# Mutating an antibody Fv against a DUF6894 family protein

The target was a DUF6894 family protein from Microvirga massiliensis: MARFYFHLVGAHDVIPDKDGLEVGSLAETLAEVLKAIEELRRDNPSTSTEWRGWRLDVADQSGAVAFSINLDRFLQ

The starting Fv, numbered sequentially along each chain, was: VH: EVQLVESGGGLVQPGGSLRLSCAASGFTFDEYAMNWVRQAPGKGLEWVGFIRSKKYGSTTEYSTSVKGRFTISRDNSKNTLYLQMNSLRAEDTAVYYCARDRLLGTLDFWGQGTLVTVSS VL: DIQMTQSPSSLSASVGDRVTITCRASSSILLIHWYQQKPGKAPKLLIYDTSNLQSGVPSRFSGSGSGTDYTLTISSLQPEDFATYYCQQGLNWPLTFGQGTKLEIK

This is the structural model for those sequences.
């Protein structure tokens, strides 16, 4: 089990995830990321310009970023 | 059943233009992003470009190899995807496939492909 | 750009063999997809999101991996599995495919 943090990073802003989520692997982290993104997309259908310039950084407990995804990749 | 049928391939001279079509049926076309993928004879698969669903303004993304020369468009009233190819080069010779994007590049249905040959 | 490198480029195996094909990404990614292509035909989705079988795909196919290293396994090779197999990442533009692995039946 490891704890990962899901930070939203923009050009001038950071919305940090202070709590994180305990998961068994990075692959489980992906499943939670996709679920969260799908919920955001479903709930806010006019998001295409609002998401441009934002990314999701998934970081471990040390603050090291394991991977990053531009949010506009999910707008399709 | 989902079906995608490409057409418009053929022989063209270098510097020429060609428009490919992809007719879609069996699903709500305007709700899906679509991709073009090509395969040169005897070679692997190469992504050409992508067009978003109507919900996200049908905006496009292109590989660097075709950007500025190729244009992807869609006519949602006709359930048809298009690829306009301009300034064609010999290296554009390939079978061109259209593919439905279920999510994050999951290309779950492909057409049969249409051959484009660019030769003097 | 994320390069996808498959290993081996080709292999020969007998019906009933267990076959494993690997795919390595040039940087860490979250998931990949696998495609099968028979001669003269369009590619067909086999596995999506690393390990999920597409509808209609036999259970002898399985996928696993994370980060940079991913595998496709055929647990008991059948004659109809003669094909070229491609891995692909779709999280970052451009979408990129592995160079392919040609599987030949002895």
């Amino acid at each position: 089990m490891a704890r990962f943090y899901f930070h939203l990073v923009g050009a001038h802003d950071v919305i940090p995830d202070k709590d994180g989520l305990e998961v068994g692997s990075l692959a489980e982290t992906l499943a939670e990321v996709l679920k969260a993104i799908e919920e955001l997309r479903r709930d806010n259908p006019s998001t295409s310009t609002e998401w441009r310039g934002w990314r999701l950084d998934v970081a471990d407990q040390s603050g090291a970023v394991a991977f990053s995804i531009n949010l506009d990749r999910f707008l399709q | 059943e989902v079906q995608l049928v490409e057409s418009g391939g053929g022989l063209v001279q270098p510097g020429g233009s060609l428009r490919l079509s992809c007719a879609a049926s069996g699903f709500t076309f305007d709700e899906y992003a679509m991709n073009w993928v090509r395969q040169a004879p005897g070679k692997g698969l190469e992504w050409v470009g992508f067009i978003r669903s109507k919900k996200y303004g049908s905006t496009t993304e292109y590989s660097t190899s075709v950007k500025g020369r190729f244009t992807i468009s869609r006519d949602n009233s006709k359930n048809t995807l298009y690829l306009q190819m301009n300034s064609l080069r010999a290296e554009d010779t390939a079978v061109y496939y259209c593919a439905r994007d279920r999510l994050l590049g999951t290309l779950d249905f492909w057409g049969q492909g249409t051959l484009v040959t660019v030769s003097s | 750009d994320i390069q996808m490198t498959q290993s081996p480029s080709s292999l020969s195996a007998s019906v009933g063999d267990r076959v494993t094909i690997t795919c390595r990404a040039s940087s860490s990614i979250l998931l990949i997809h696998w495609y099968q292509q028979k001669p003269g035909k369009a590619p067909k989705l086999l596995i999506y999101d690393t390990s999920n079988l597409q509808s209609g795909v036999p259970s002898r196919f399985s996928g696993s991996g994370s980060g940079t290293d991913y595998t496709l396994t055929i647990s008991s090779l059948q004659p109809e599995d003669f094909a070229t197999y491609y891995c692909q990442q779709g999280l970052n533009w451009p979408l990129t495919f592995g160079q392919g692995t040609k599987l030949e039946i002895k």

All structures and binding effects were computed, not measured, and may be mistaken.

## Light-chain L31V and G90A

In the starting Fv, the first reference, light-chain Leu31 lay against target Leu30, and the Gly90 backbone hydrogen-bonded to target Arg73. The predicted binding outcome, relative to the reference, was a loss. No reliable pose emerged. Valine may have fallen short, or alanine crowded the backbone bond.

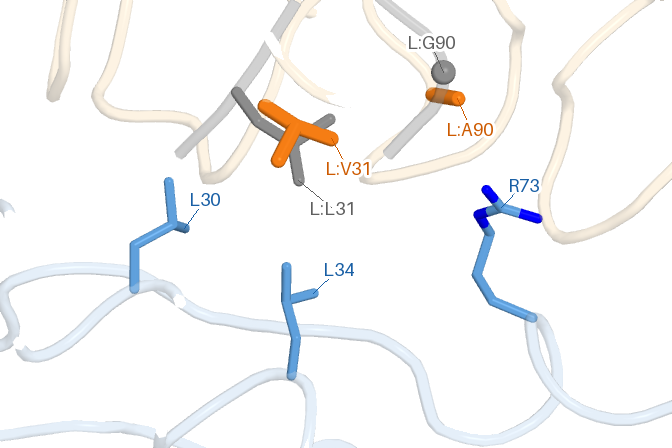
Light-chain G90A and L31V with target Leu30, Leu34 and Arg73 (old side chains gray, new orange, target blue). Each close-up shows one of several predicted models, with close polar atoms joined by dashes; some don't hold up in repeat predictions, and the text doesn't count them.

## Heavy-chain Y56R and G105N

Heavy-chain Tyr56 rested on target Arg41, Leu75 and Gln76, while Gly105 grazed Arg73 and Gln76. Carrying both mutations, the Fv was predicted to bind much more weakly. Its placement was uncertain, but losing the ring and adding positive charge near Arg41 were plausible costs.

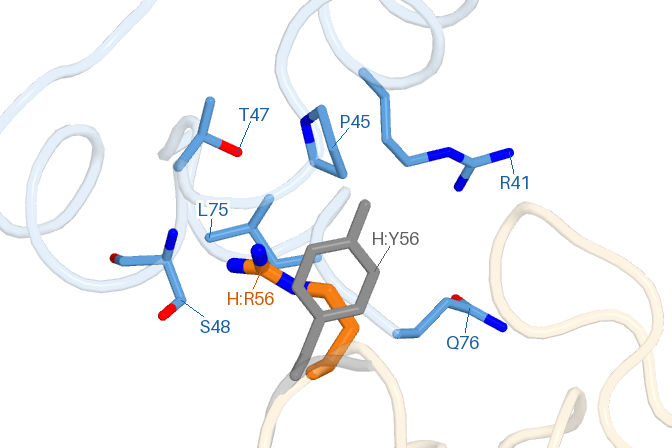
Heavy-chain Y56R, overlaid on the reference pose, with target Arg41, Leu75 and Gln76.

## Heavy-chain S53T and Y56R, light-chain L95M

Y56R recurred with mutations at heavy-chain Ser53, hydrogen-bonded to the target's Gln76 backbone, and light-chain Leu95, which skimmed target Arg73. The trio made predicted binding far weaker. The pose was again unclear, and suspicion fell on the shared Y56R.

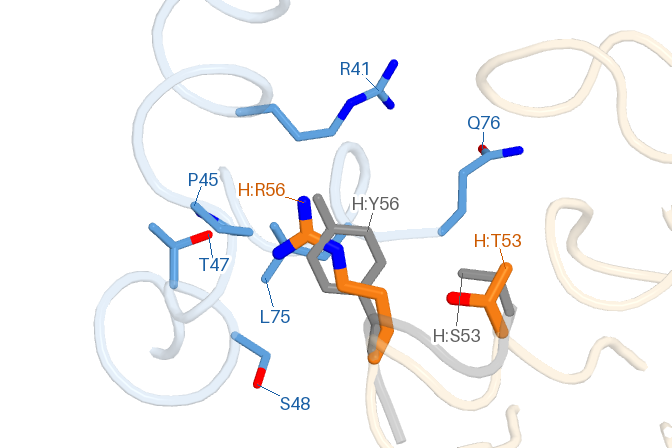
Heavy-chain Y56R and S53T, overlaid on the reference pose, with target Arg41, Leu75 and Gln76.

## Heavy-chain Y56D, light-chain G90W

This mutant replaced heavy-chain Tyr56, beside target Arg41, and light-chain Gly90, bonded to target Arg73. The computed result was a large loss, with no dependable pose. Neither charge had rescued position 56, suggesting that the ring mattered, though tryptophan may also have overfilled glycine's space.

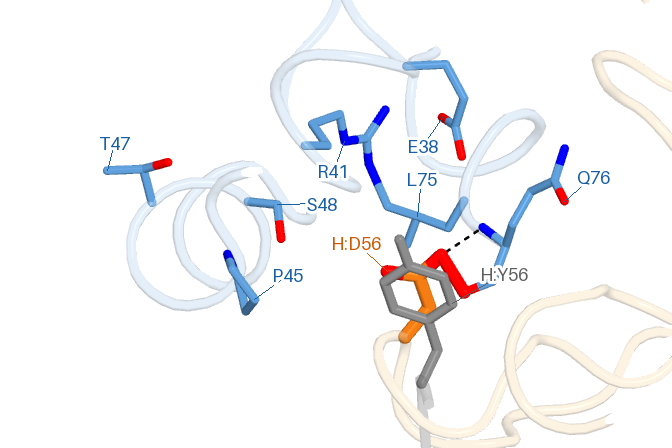
Heavy-chain Y56D with target Glu38, Arg41, Leu75 and Gln76.

## Heavy-chain L103F and L104G, light-chain L31E

Heavy-chain Leu103 brushed target Gln76, and Leu104 packed against Arg73 and Phe74 while its backbone bonded to Gln76. Light-chain Leu31 met target Leu30. The mutant was expected to bind more weakly than the reference. It lacked a trustworthy pose, but glycine and glutamate probably sacrificed hydrophobic packing.

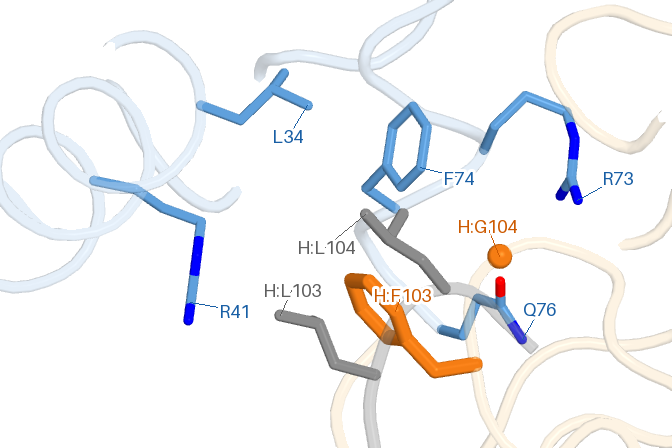
Heavy-chain L104G and L103F with target Arg73, Phe74 and Gln76.

## Light-chain I29V, Q54E and L91N

Light-chain Ile29 and Gln54 had no consistent target contact, and Leu91 grazed target Ile69 and Arg73. These mutations made predicted binding stronger, and the mutant became the reference. Asn91 also brushed target Ser68, Val29 and Glu54 made no lasting contact, and heavy-chain Arg52 stopped packing on target Leu75. These small shifts did not explain the gain.

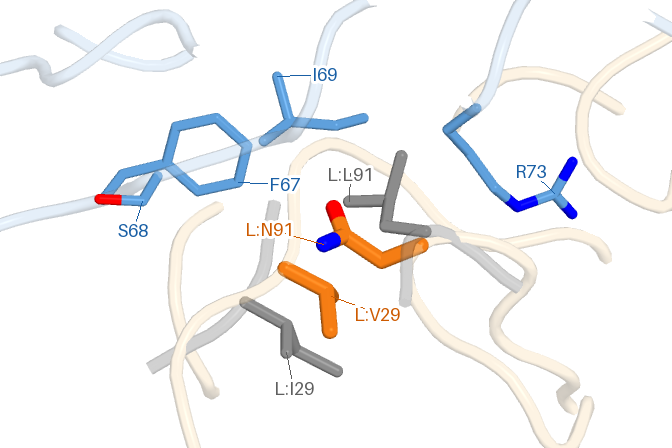
Light-chain L91N and I29V with target Phe67, Ser68, Ile69 and Arg73.

## Heavy-chain E31K, light-chain L30F and N91A

Heavy-chain Glu31 made no regular contact. Light-chain Leu30 nestled against target Leu30, Leu34 and Phe67, and Asn91 skimmed Ser68, Ile69 and Arg73. Against the new reference, the modelled outcome was a large loss. Phe30 kept only Phe67, Ala91 lost Ser68, and Lys31 stayed clear. Reduced packing on the target helix may have contributed.

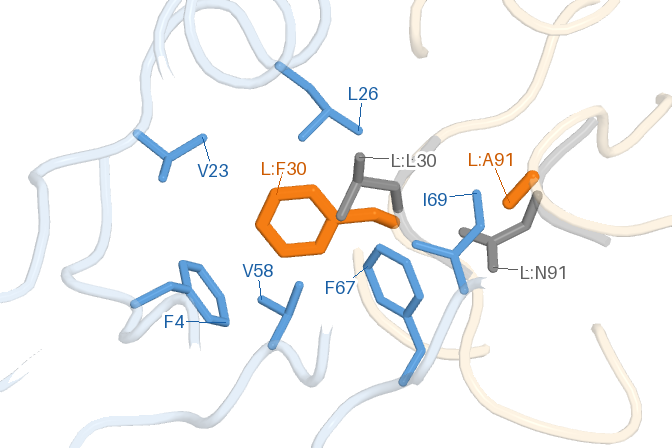
Light-chain L30F and N91A, with the old binder overlaid on the new pose, near target Leu26, Phe67 and Ile69.

## Heavy-chain R102K, light-chain L95E

Heavy-chain Arg102 lightly touched target Gln76, as light-chain Leu95 did target Arg73. With both replaced, the Fv was predicted to be a weaker binder. Lys102 still grazed Gln76, and both Glu95 and heavy-chain Asp101 formed salt bridges with Arg73. Burying glutamate may have cost more than the bridges repaid.

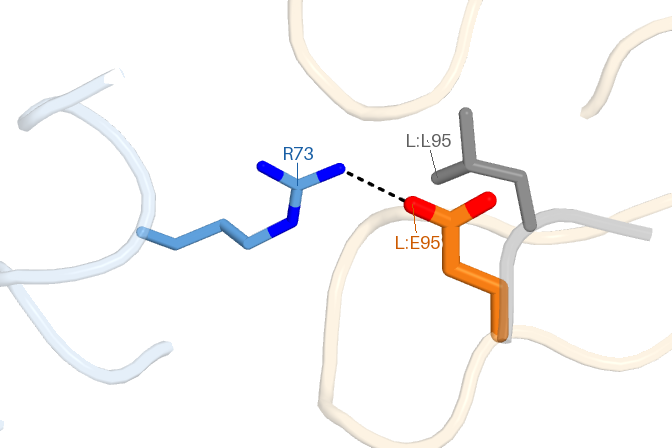
Light-chain L95E with target Arg73.

## Light-chain L30F, L31I and W93Y

Light-chain Leu30 covered target Leu30, Leu34 and Phe67, Leu31 brushed Leu34, and Trp93 lay against Arg73. The mutations weakened computed binding. Phe30 kept its partners and, like Ile31, reached target Ile69, while Tyr93 added a hydrogen bond to Arg73. Heavy-chain Phe50 lost its packing on target Gln76, perhaps outweighing these additions.

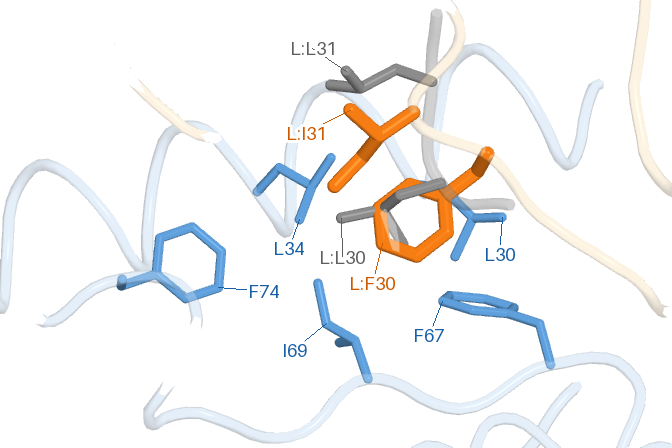
Light-chain L30F and L31I with target Leu30, Leu34, Phe67 and Ile69.

## Heavy-chain D101E, light-chain W93Y

Heavy-chain Asp101 hydrogen-bonded to target Gln76, and light-chain Trp93 packed against target Arg73. The predicted outcome was a large loss, without a credible pose. Tyr93 had allowed a pose before, hinting that the longer glutamate fitted poorly beside Gln76.

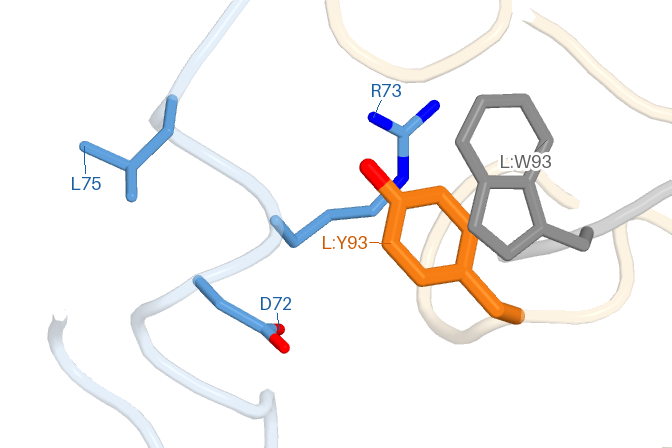
Light-chain W93Y with target Asp72, Arg73 and Leu75.

## Heavy-chain A33G, light-chain N91L and W93F

Heavy-chain Ala33 sat against target Gln76. Light-chain Asn91 skimmed target Ser68, Ile69 and Arg73, and Trp93 rested on Arg73. This mutant was modelled as a weaker binder than the reference. Leu91 packed against Phe67 and Ile69, and Phe93 kept Arg73, but Gly33 and heavy-chain Leu103 both loosened from Gln76, a possible cause.

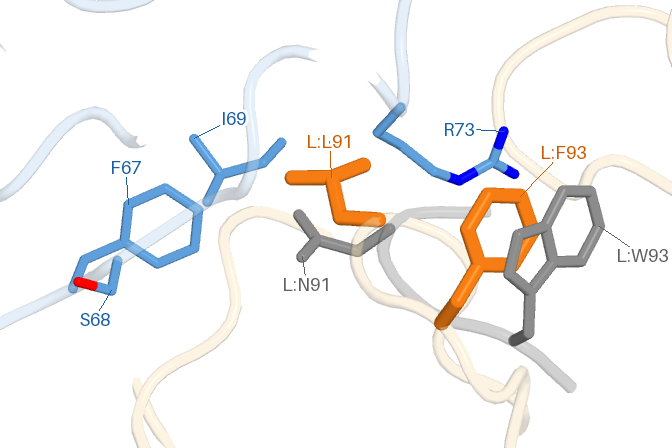
Light-chain N91L and W93F with target Phe67, Ser68, Ile69 and Arg73.

## Heavy-chain R52P and L103D, light-chain S28L

Heavy-chain Arg52 bonded to the target's Leu75 backbone and, like Leu103, packed against Gln76. Light-chain Ser28 bonded to the target's Ala66 backbone and touched Phe67. The three mutations made predicted binding much weaker. No pose was convincing, but proline and leucine side chains cannot donate hydrogen bonds, so both links were probably lost.

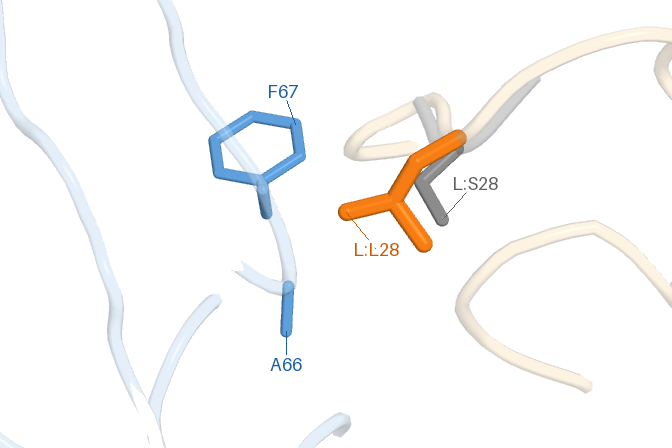
Light-chain S28L, overlaid on the reference pose, with target Ala66 and Phe67.

## Heavy-chain A33Y and S53H

Heavy-chain Ala33 packed against target Gln76, and Ser53 hydrogen-bonded to its backbone. The computed outcome was a steep loss, with the pose unresolved. Two rings in place of small side chains may have left Gln76 no room.

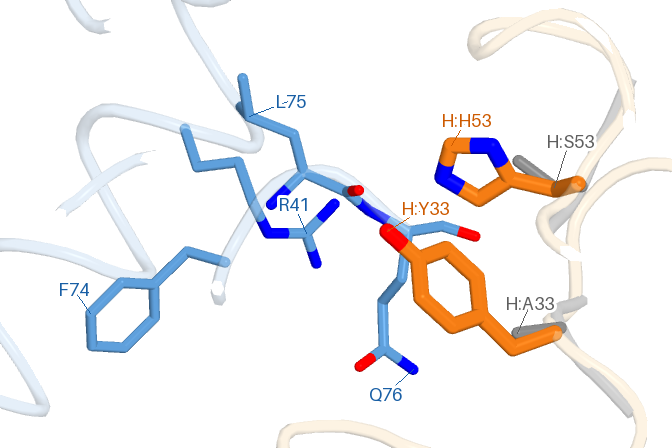
Heavy-chain A33Y and S53H, overlaid on the reference pose, with target Arg41, Leu75 and Gln76.

## Heavy-chain F50Y and G105N

Heavy-chain Phe50 lay against target Gln76, and Gly105 brushed Arg73 and Gln76. So mutated, the Fv was expected to bind far more weakly. It could not be placed reliably, and either added polar group might have crowded Gln76.

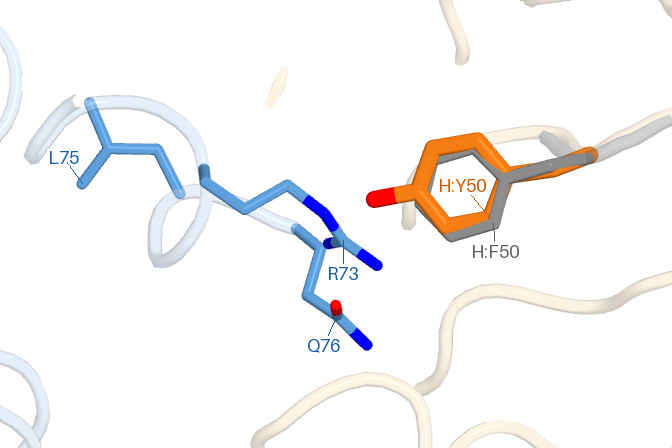
Heavy-chain F50Y, overlaid on the reference pose, with target Arg73, Leu75 and Gln76.

## Light-chain L30S and W93L

Light-chain Leu30 contacted target Leu30, Leu34 and Phe67, and Trp93 covered Arg73. The pair sharply weakened predicted binding and left no clear pose. Serine probably abandoned the hydrophobic patch, and leucine offered arginine no aromatic face.

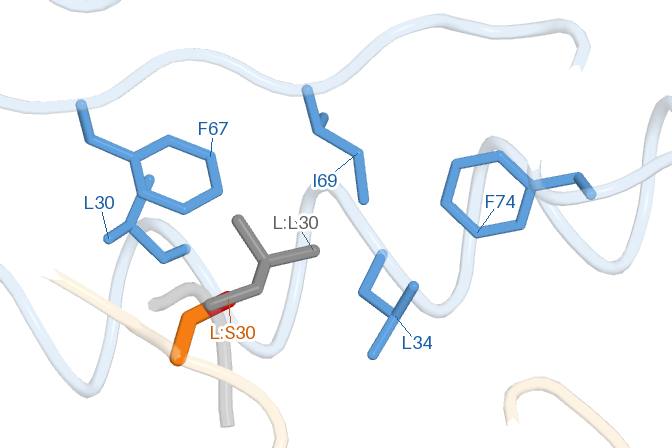
Light-chain L30S, overlaid on the reference pose, with target Leu30, Leu34 and Phe67.

## Heavy-chain K55E and T106I

Heavy-chain Lys55 grazed target Arg41, and Thr106 had no stable contact. The predicted outcome was a large gain, making this mutant the reference. Glu55 formed a salt bridge with Arg41, and Tyr56 gained a hydrogen bond to target Ser48. Light-chain Leu30 and Leu31 reached target Ser68 and Ala31, respectively. Turning repulsion into attraction was the likeliest explanation, although Ile106, still without steady contact, could have helped indirectly.

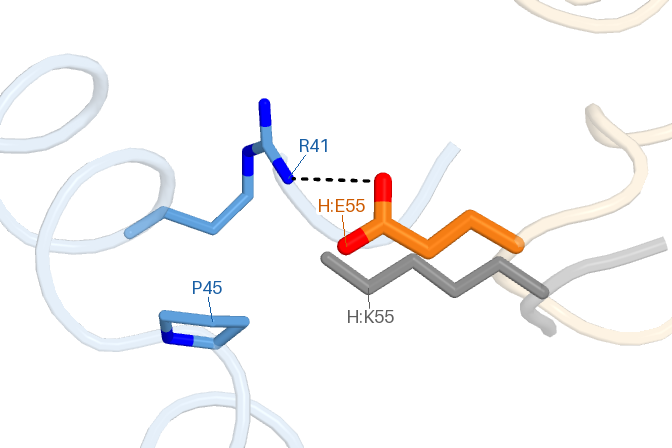
Heavy-chain K55E with target Arg41 and Pro45.

## Light-chain V29W and N91F

Light-chain Val29 brushed target Phe67, while Asn91 now bonded to the target's Ser68 backbone and packed against Ile69. Carrying both rings, the Fv was predicted to bind much more weakly. Trp29 reached target Leu26, Ala27, Ala66 and Phe67. Phe91 met Leu34 and Phe67, trading the Ser68 bond for one from its backbone to Arg73. Light-chain Leu30 lost target Leu30, Leu34 and Phe67, suggesting that the added bulk displaced it.

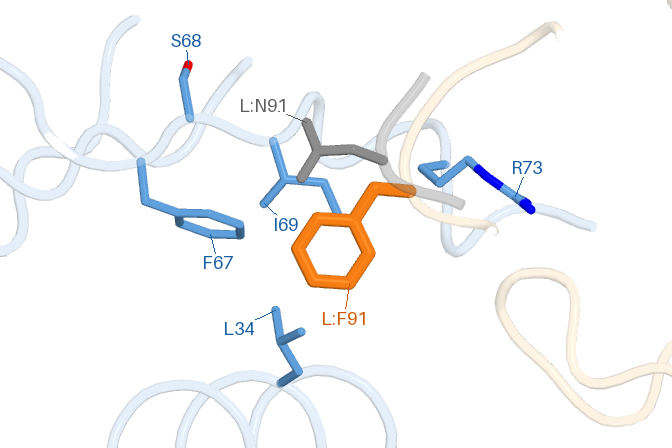
Light-chain N91F with target Leu34, Phe67, Ser68, Ile69 and Arg73.

## The resulting Fv and the target's preferences

The best design carried light-chain I29V, Q54E and L91N with heavy-chain K55E and T106I. It was predicted to bind far better than the start, through an interface modelled with moderate confidence.

Its sequence was: VH: EVQLVESGGGLVQPGGSLRLSCAASGFTFDEYAMNWVRQAPGKGLEWVGFIRSKEYGSTTEYSTSVKGRFTISRDNSKNTLYLQMNSLRAEDTAVYYCARDRLLGILDFWGQGTLVTVSS VL: DIQMTQSPSSLSASVGDRVTITCRASSSVLLIHWYQQKPGKAPKLLIYDTSNLESGVPSRFSGSGSGTDYTLTISSLQPEDFATYYCQQGNNWPLTFGQGTKLEIK

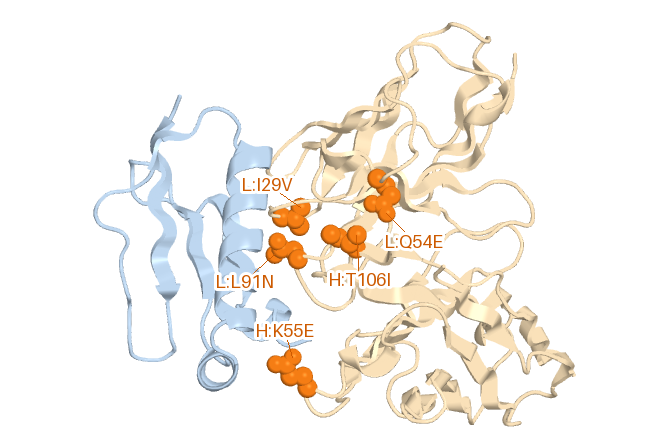
The final complex, with the target pale blue, the binder pale orange and side chains that differ from the start as orange spheres.

The predictions favored a snug pocket for the target's terminal Gln76, built from small heavy-chain Ala33 and Ser53, aromatic Phe50, and hydrogen bonds from Asp101 and the Leu104 backbone, with Arg52 holding the adjacent Leu75 backbone. Beside target Arg41, they favored an acid at heavy-chain 55 and tyrosine at 56.

The hydrophobic patch of target Leu30, Leu34, Phe67 and Ile69 suited leucines at light-chain 30 and 31. Small polar light-chain Ser28 and Asn91 bonded to the target's strand backbone, while Gly90 and Trp93 held target Arg73.

The predictions disfavored crowding Gln76, charging heavy-chain 56, stripping the interface leucines, and adding rings at light-chain 29, 30 or 91. Extra contacts did not pay when established ones were lost. Because every mutant combined mutations, these single-position preferences remained inferences.